Tuning a helical minibinder against a DUF1269 protein

The starting design is a 65-residue minibinder that lays its long first helix across its target, a DUF1269 domain-containing protein from the Terrabacteria group.

Target sequence: MDDLEQTTLDELGPIDFFVIEFPESHLTGEGLLALVELVDRGIIRVLDLVFVERRSDGTTVRLHLDEQDHRPVLAQFTGASSGLVGDDDLTVIGEILEPGTWAAVLVYENTWAAPLGRALRRAGGQLVAGGRIPVQAILAVLDDIEADSGTDHRLVERA

Starting design: SREELFQKYYEINAVMYNAILKKLYSLKKREKGEDPELTDEEEEKIEEKAKELAKEDAEYLLANQ

A model of the two together, with the target as the first chain:
């Protein structure tokens, strides 16, 4: 029985997902250690974590952490593959990846936000605006605007 | 091409939304004392909503790349 089936919906915080494509079949521990830290501190709860590879020959393979895991940090995620994202779903995702790449598929609850959300709802609050700001992408856009609006006598270079 | 990137983003996002929404709807039915298994009609409505959300997110991702 997965963790969601043990949670009442009123107590559930916002759910997010990431599908991140990597150009190499190179699994590093740094991202996983950061993820473990968030889970250990109760900031998020992992609802599903799976890895899928699109091999150079075009076939799709699910990467299994517990079969290849010789690092104690990865053992904490052996139960994280809950089946929320099913095998058919992973096949679709894998067919979309570039051959020779792989993806991490993560679904998580923002557990930190659940008490705030409940308090605001109990107070009769209504969410009237919300959004996400992709900070790094916005900073890059702002750099381009500065370059375009500036008077630069030396910019006529080509190719 | 931008059309290919949009389709890539759209399809992946649609898969993810569909999986999560199906689970949430099933849990909502269970809390109401209903059969948590989704009917064909319920799955179709969820898929339509998932595609709607996926389109918005794919447009957002493409515009902010």
């Amino acid at each position: 029985m997965d963790d969601l089936e043990q949670t009442t919906l009123d107590e559930l915080g916002p759910i997010d997902f990431f599908v991140i494509e990597f150009p190499e079949s190179h699994l590093t521990g740094e991202g996983l250690l950061a993820l473990v830290e968030l889970v250990d501190r109760g900031i998020i709860r992992v609802l599903d974590l799976v890895f899928v590879e699109r091999r150079s020959d075009g076939t799709t393979v699910r990467l299994h952490l517990d079969e290849q895991d010789h690092r104690p940090v990865l053992a904490q995620f052996t139960g994280a593959s809950s089946g929320l994202v099913g095998d058919d779903d992973l096949t679709v995702i894998g067919e979309i990846l570039e051959p020779g790449t792989w993806a991490a598929v993560l679904v998580y609850e923002n557990t930190w936000a659940a008490p705030l959300g409940r308090a605001l709802r109990r107070a009769g609050g209504q969410l009237v605006a919300g959004g996400r700001i992709p900070v790094q992408a916005i900073l890059a856009v702002l750099d381009d605007i500065e370059a375009d609006s500036g008077t630069d006598h030396r910019l006529v270079e080509r190719a | 091409s931008r059309e290919e990137l949009f389709q890539k983003y759209y399809e992946i996002n649609a898969v993810m939304y569909n999986a999560i929404l199906k689970k949430l709807y099933s849990l909502k039915k269970r809390e109401k004392g209903e059969d948590p298994e989704l009917t064909d009609e319920e799955e179709e409505k969820i898929e339509e909503k998932a595609k709607e959300l996926a389109k918005e997110d794919a447009e957002y991702l493409l515009a902010n790349q």

In the middle of that helix, binder Ile12, Met16 and Ile20 cover hydrophobic strand residues of the target, including Ile15, Phe17 and Val19. On either side, binder Lys8 pairs with target Glu21, and binder Lys23 and Arg30 with target Glu5. The second helix meets the target around Arg132 and Pro134.

All structures and binding outcomes here are predictions from modeled complexes, not measurements. Each trial makes swaps in the binder and is compared with the parent, the best design so far.

Q: Would Ile12 to Leu with Val15 to Ile be likely to compromise the binder's hold?

A: Unlikely; the predicted hold stays about the same. Leu12 keeps the contacts with target Val19 and Ile96 and adds Ile93, while binder Ile15 sits against target Asp89, Val92 and Ile93 as valine does. Both swaps preserve greasy character, which plausibly suits this patch. The parent stays.

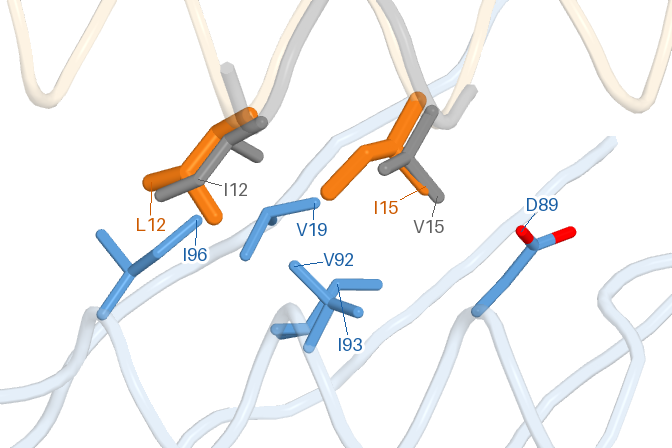
Ile12 to Leu and Val15 to Ile near target Val19, Ile93 and Ile96, with old side chains gray, new ones orange and target residues blue. These views use one predicted model apiece and draw its polar contacts as dashes; the description keeps to bonds found in a majority of the models.

Q: Should Leu27 to Gly with Arg30 to Lys be considered a gain-of-binding variant?

A: No, it is predicted to lose a great deal, and the model cannot place it reliably. In the parent, Leu27 rests against target Leu4, Glu5 and Leu9, and Arg30 forms a salt bridge with Glu5. Lysine keeps the charge, whereas glycine removes a side chain and tends to loosen helices, making it the likelier culprit.

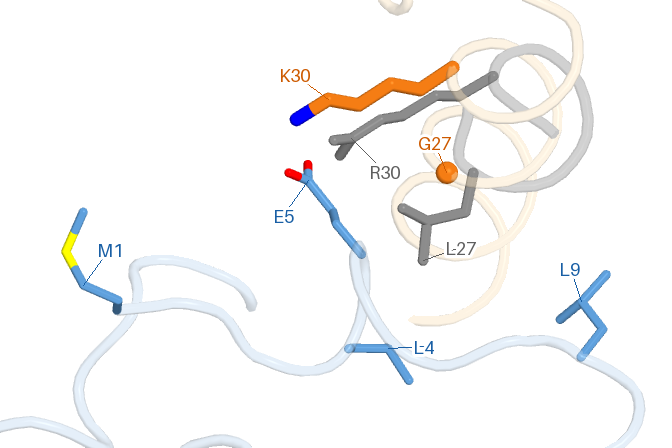
Leu27 to Gly and Arg30 to Lys near target Leu4, Glu5 and Leu9.

Q: Does Asn13 to Leu with Leu27 to Arg improve binding?

A: No, predicted binding is far worse, with no dependable binding mode. The parent's Asn13 touches target Phe17. Arginine at 27 would bring a charge up against target Leu4 and Leu9, a plausible cost, though the swap at 13 may contribute.

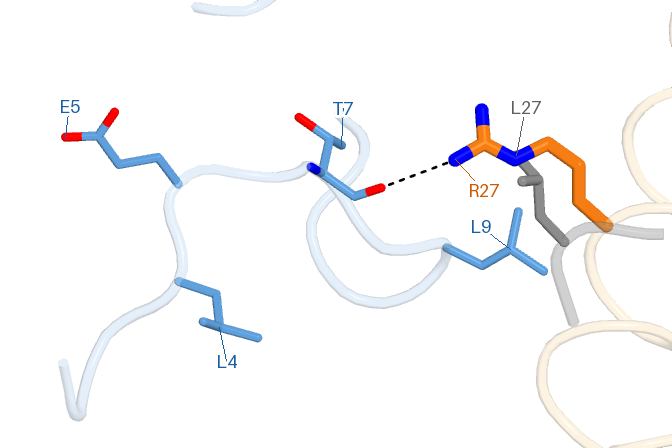
Leu27 to Arg near target Leu4, Glu5 and Leu9.

Q: For Glu11 to Leu with Lys28 to Tyr, in which direction does binding move?

A: Upward: predicted binding improves, and this variant becomes the parent. The partners are unchanged, target Ile96 for position 11 and target Leu9 for position 28. Shedding a negative charge near an acidic target may help, as may laying a ring against leucine, but the two effects cannot be separated.

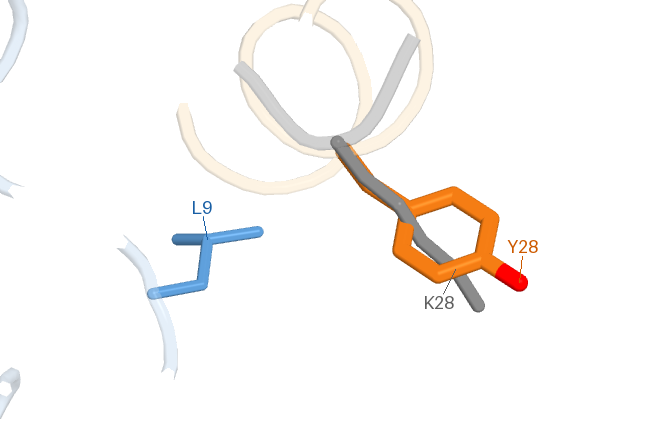
Lys28 to Tyr beside target Leu9.

Q: In short, what is the expected effect of Val15 to Arg with Lys23 to Tyr?

A: It is expected to diminish binding sharply. Arg15 gains a salt bridge with target Asp89 but loses Ile93. Tyr23 keeps target Leu84 while giving up Leu4 and the lysine's salt bridges to Asp2 and Glu5. The binder shifts: its Ala19 reaches target Leu84, but its Leu27 leaves target Leu4 and Glu5, and its Glu31 loses a hydrogen bond to the backbone of target Leu9. The new charge pair apparently cannot repay these losses.

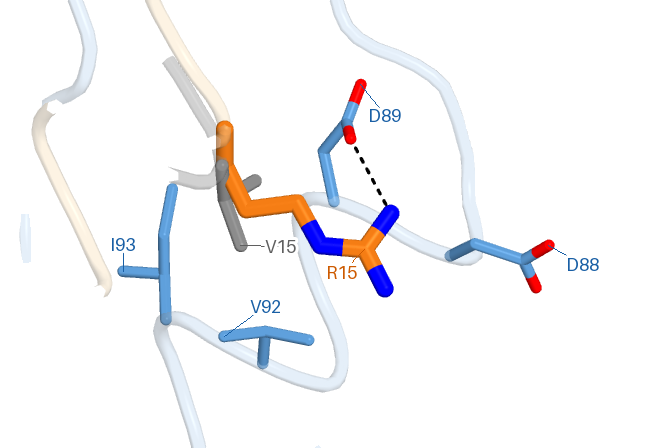
Val15 to Arg near target Asp89, Val92 and Ile93.

Q: What does Leu24 to Phe with Arg30 to His do to binding?

A: It weakens predicted binding. Leu24 touches target Ile15, and phenylalanine also reaches Leu4, Leu9 and Leu12. The shorter, mostly neutral His30, however, drops the salt bridge with target Glu5 and finds no lasting partner. Either that loss outweighs the added packing or the ring fits less well than its contacts suggest.

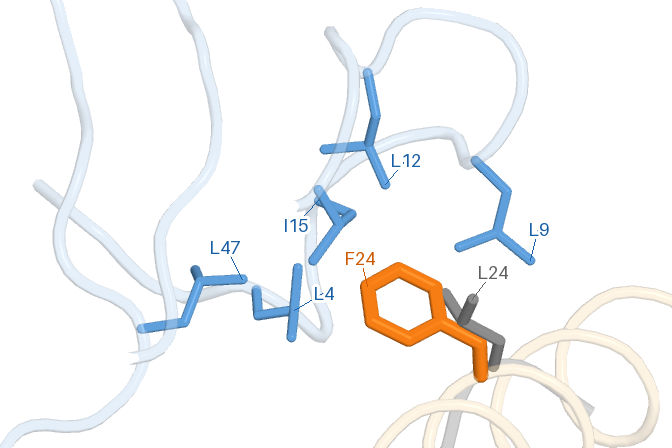
Leu24 to Phe among target Leu4, Leu9, Leu12 and Ile15.

Q: Would Lys8 to Met with Asp57 to Asn be likely to compromise the hold?

A: Yes, severely, in the prediction. Met8 still lies against target Ile96 but cannot form the salt bridge with Glu21. On the second helix, Asp57 only grazes target Arg132 in this parent, and Asn57 only grazes Arg132 and Phe17. Binder Tyr60 gains a hydrogen bond to the backbone of target Arg132, so the missing charge at 8 seems the better explanation.

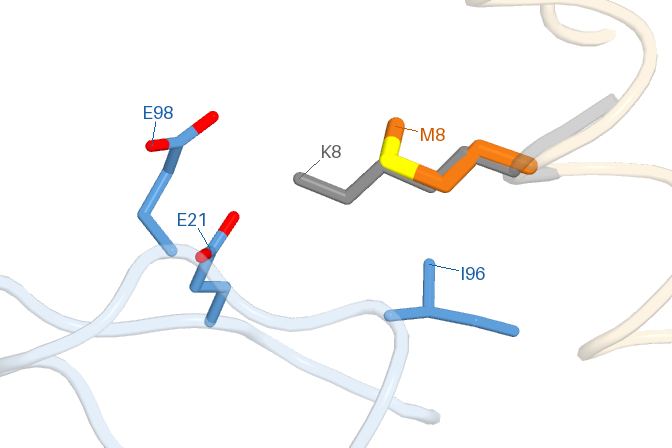
Lys8 to Met near target Glu21, Ile96 and Glu98.

Q: Should Leu27 to Phe with Glu31 to Gln count as a gain-of-binding variant?

A: No, it loses binding in the model. Phe27 meets target Leu4 and Glu5, as leucine does. Gln31 keeps the hydrogen bond to the backbone of target Leu9 and adds one to that of Thr7, but no longer packs against Leu9. Binder Lys23 also loses its salt bridge with target Glu5, perhaps because the larger ring disturbs that corner.

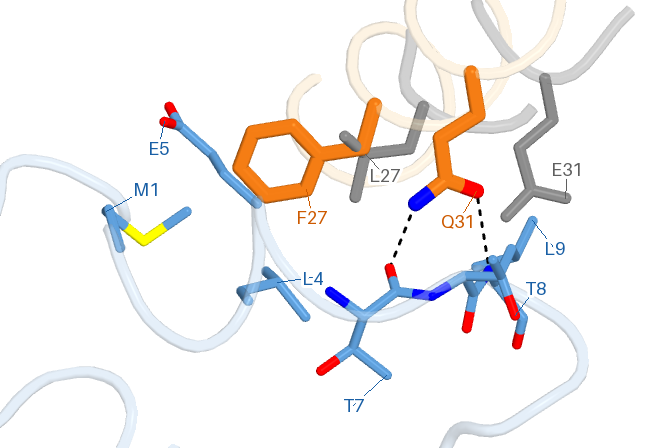
Leu27 to Phe and Glu31 to Gln near target Leu4, Glu5, Thr7 and Leu9.

Q: Does Tyr17 to Asn with Tyr28 to Arg improve binding?

A: No, it makes predicted binding much worse. Tyr17 rests against target Phe17, which the small, polar asparagine hardly reaches. Arg28 still contacts target Leu9. Lost aromatic packing at 17 is the clearer change, although removing the ring at 28 may also matter.

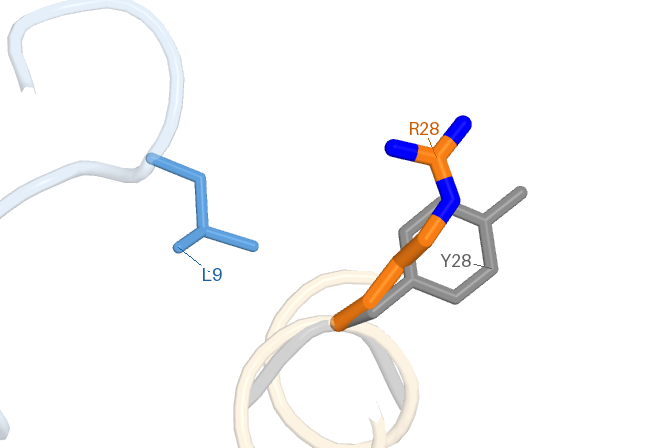
Tyr28 to Arg beside target Leu9.

Q: For Asn13 to Tyr with Ile20 to Trp, which way does binding go?

A: Steeply downward in the prediction, with no trustworthy placement. The parent's Ile20 fits against target Ile15, Phe17 and Val107, and its Asn13 also borders Phe17. Both replacements are much bulkier and may overfill the middle of the interface.

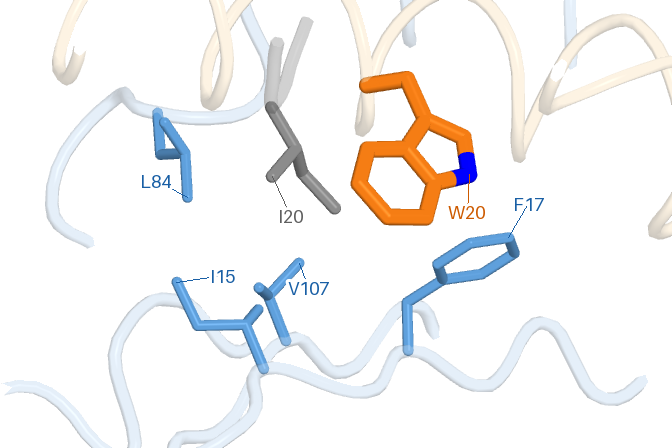
Ile20 to Trp, overlaid on the parent's pose, near target Ile15, Phe17 and Val107.

Q: Briefly, what effect is expected from Leu11 to Ile with Ile20 to Glu?

A: It is expected to diminish binding greatly, and the modeled complex is uncertain. Exchanging leucine for its isomer beside target Ile96 is chemically mild. Glutamate at 20 would bury a charge against target Ile15, Phe17 and Val107, probably the larger penalty.

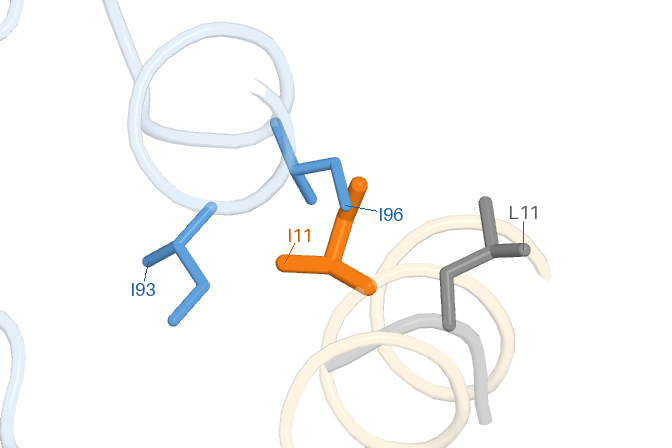
Leu11 to Ile, overlaid on the parent's pose, near target Ile93 and Ile96.

Q: What does Leu11 to Met with Val15 to Phe do to binding?

A: It greatly weakens predicted binding and leaves the binder's position unresolved. Flexible methionine could plausibly stand in for leucine against target Ile96. Phenylalanine may be too large where valine meets target Asp89, Val92 and Ile93, though neither swap is tested alone.

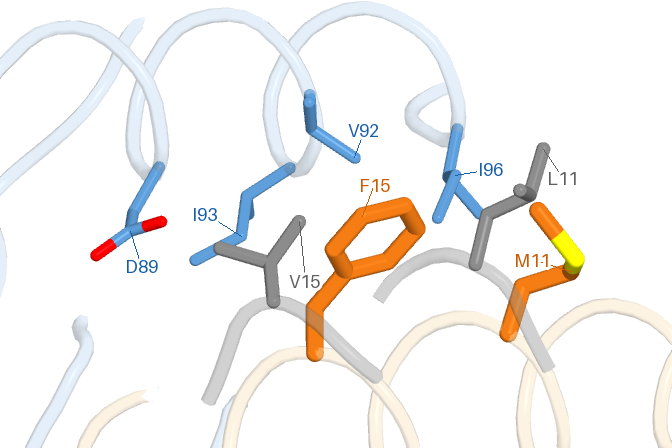
Leu11 to Met and Val15 to Phe near target Asp89, Val92, Ile93 and Ile96.

Q: Would Ile12 to Asp with Glu31 to Tyr be likely to compromise the hold?

A: Yes, the predicted hold is far poorer, and no convincing complex emerges. Aspartate would put a charge where Ile12 covers target Val19 and Ile96. Tyrosine replaces the glutamate that hydrogen-bonds to the backbone of target Leu9. Either could hurt, the charge on a greasy patch perhaps more.

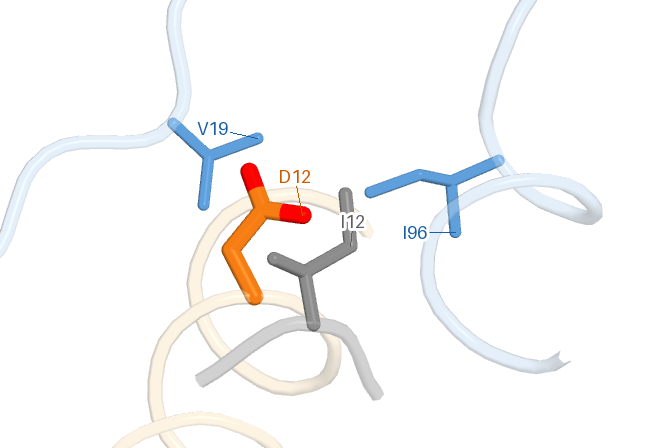
Ile12 to Asp near target Val19 and Ile96.

Q: Should Ile20 to Thr with Leu24 to Tyr be considered a gain-of-binding variant?

A: No, the predicted loss is large, and the docking is unreliable. In the parent, both residues touch target Ile15. Threonine offers less hydrophobic surface and tyrosine adds bulk, and each brings a hydroxyl that this nonpolar site may be unable to satisfy.

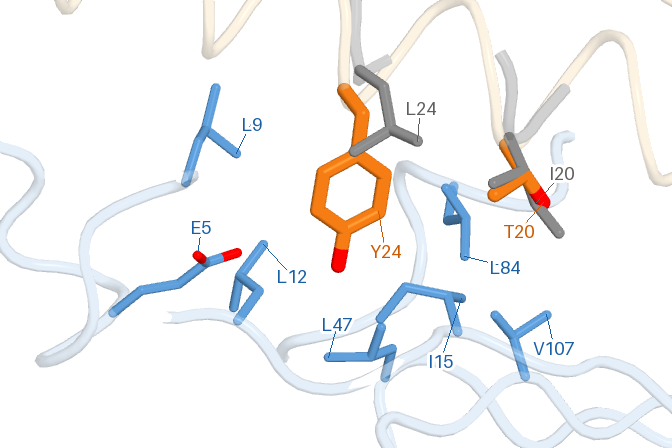
Ile20 to Thr and Leu24 to Tyr near target Leu9, Leu12, Ile15 and Val107.

Q: Does Lys8 to Tyr with Tyr28 to Ala improve binding?

A: No, it makes predicted binding worse. Tyr8 stays against target Ile96 but trades the salt bridge with Glu21 for a hydrogen bond. Ala28 scarcely reaches target Leu9, and binder Lys23 loses touch with target Leu84. Weaker contacts at both ends of the helix probably add up.

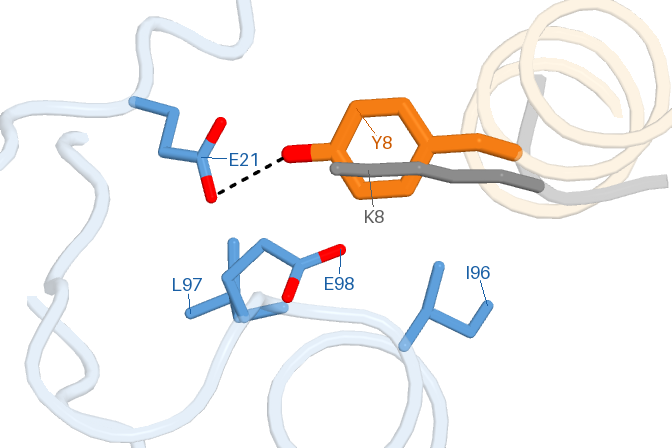
Lys8 to Tyr near target Glu21, Ile96 and Glu98.

Q: For Leu11 to Arg with Val15 to Ile, in which direction does binding move?

A: Upward: predicted binding improves, and this variant becomes the parent. Arg11 still lies against target Ile96, and binder Ile15 keeps target Asp89, Val92 and Ile93, so the contacts alone do not explain the gain. Arginine may suit the target's negative charge, and isoleucine may fill its site better. Isoleucine at 15 brings no net gain when paired with Leu12, which hints at a role for arginine without proving it.

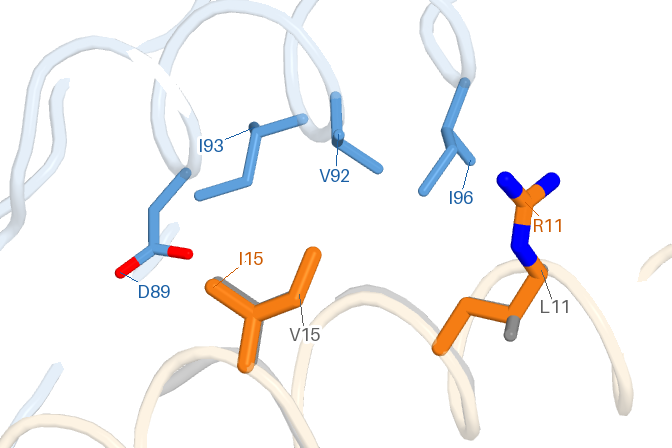
Leu11 to Arg and Val15 to Ile near target Asp89, Val92, Ile93 and Ile96.

This variant is the best overall, with a confidently modeled interface and far better predicted binding than the start. It carries Glu11 to Arg, Val15 to Ile and Lys28 to Tyr.

Final design: SREELFQKYYRINAIMYNAILKKLYSLYKREKGEDPELTDEEEEKIEEKAKELAKEDAEYLLANQ

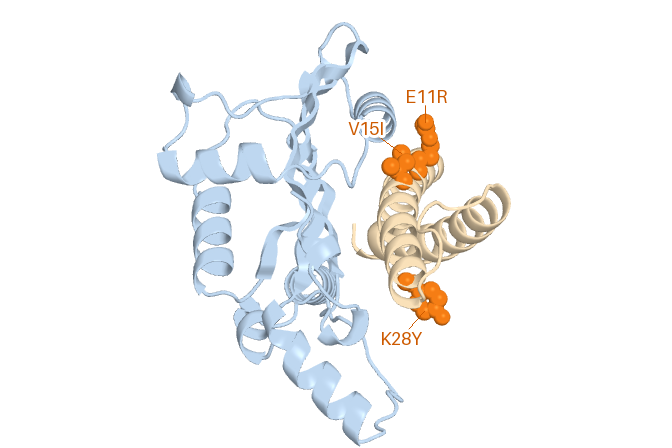
The final complex, with the target pale blue, the binder pale orange and the side chains that differ from the start as orange spheres.

Because the swaps come in pairs, what this target wants at any single position is an inference. The predictions favor a hydrophobic stripe along the binder's first helix: medium aliphatic side chains at 12, 15, 20, 24 and 27, together with the untested Met16. Aromatic rings appear to suit binder position 17, against target Phe17, and position 28, against target Leu9.

Around the stripe, the predictions favor positive charge: binder Lys8 for target Glu21, Lys23 for target Asp2 and Glu5, and Arg30 for target Glu5. They also favor arginine at binder position 11 and keeping Glu31 against the backbone of target Leu9. They argue against putting charges, glycine or bulky rings into the aliphatic stripe, and against trading the flanking salt bridges for extra packing.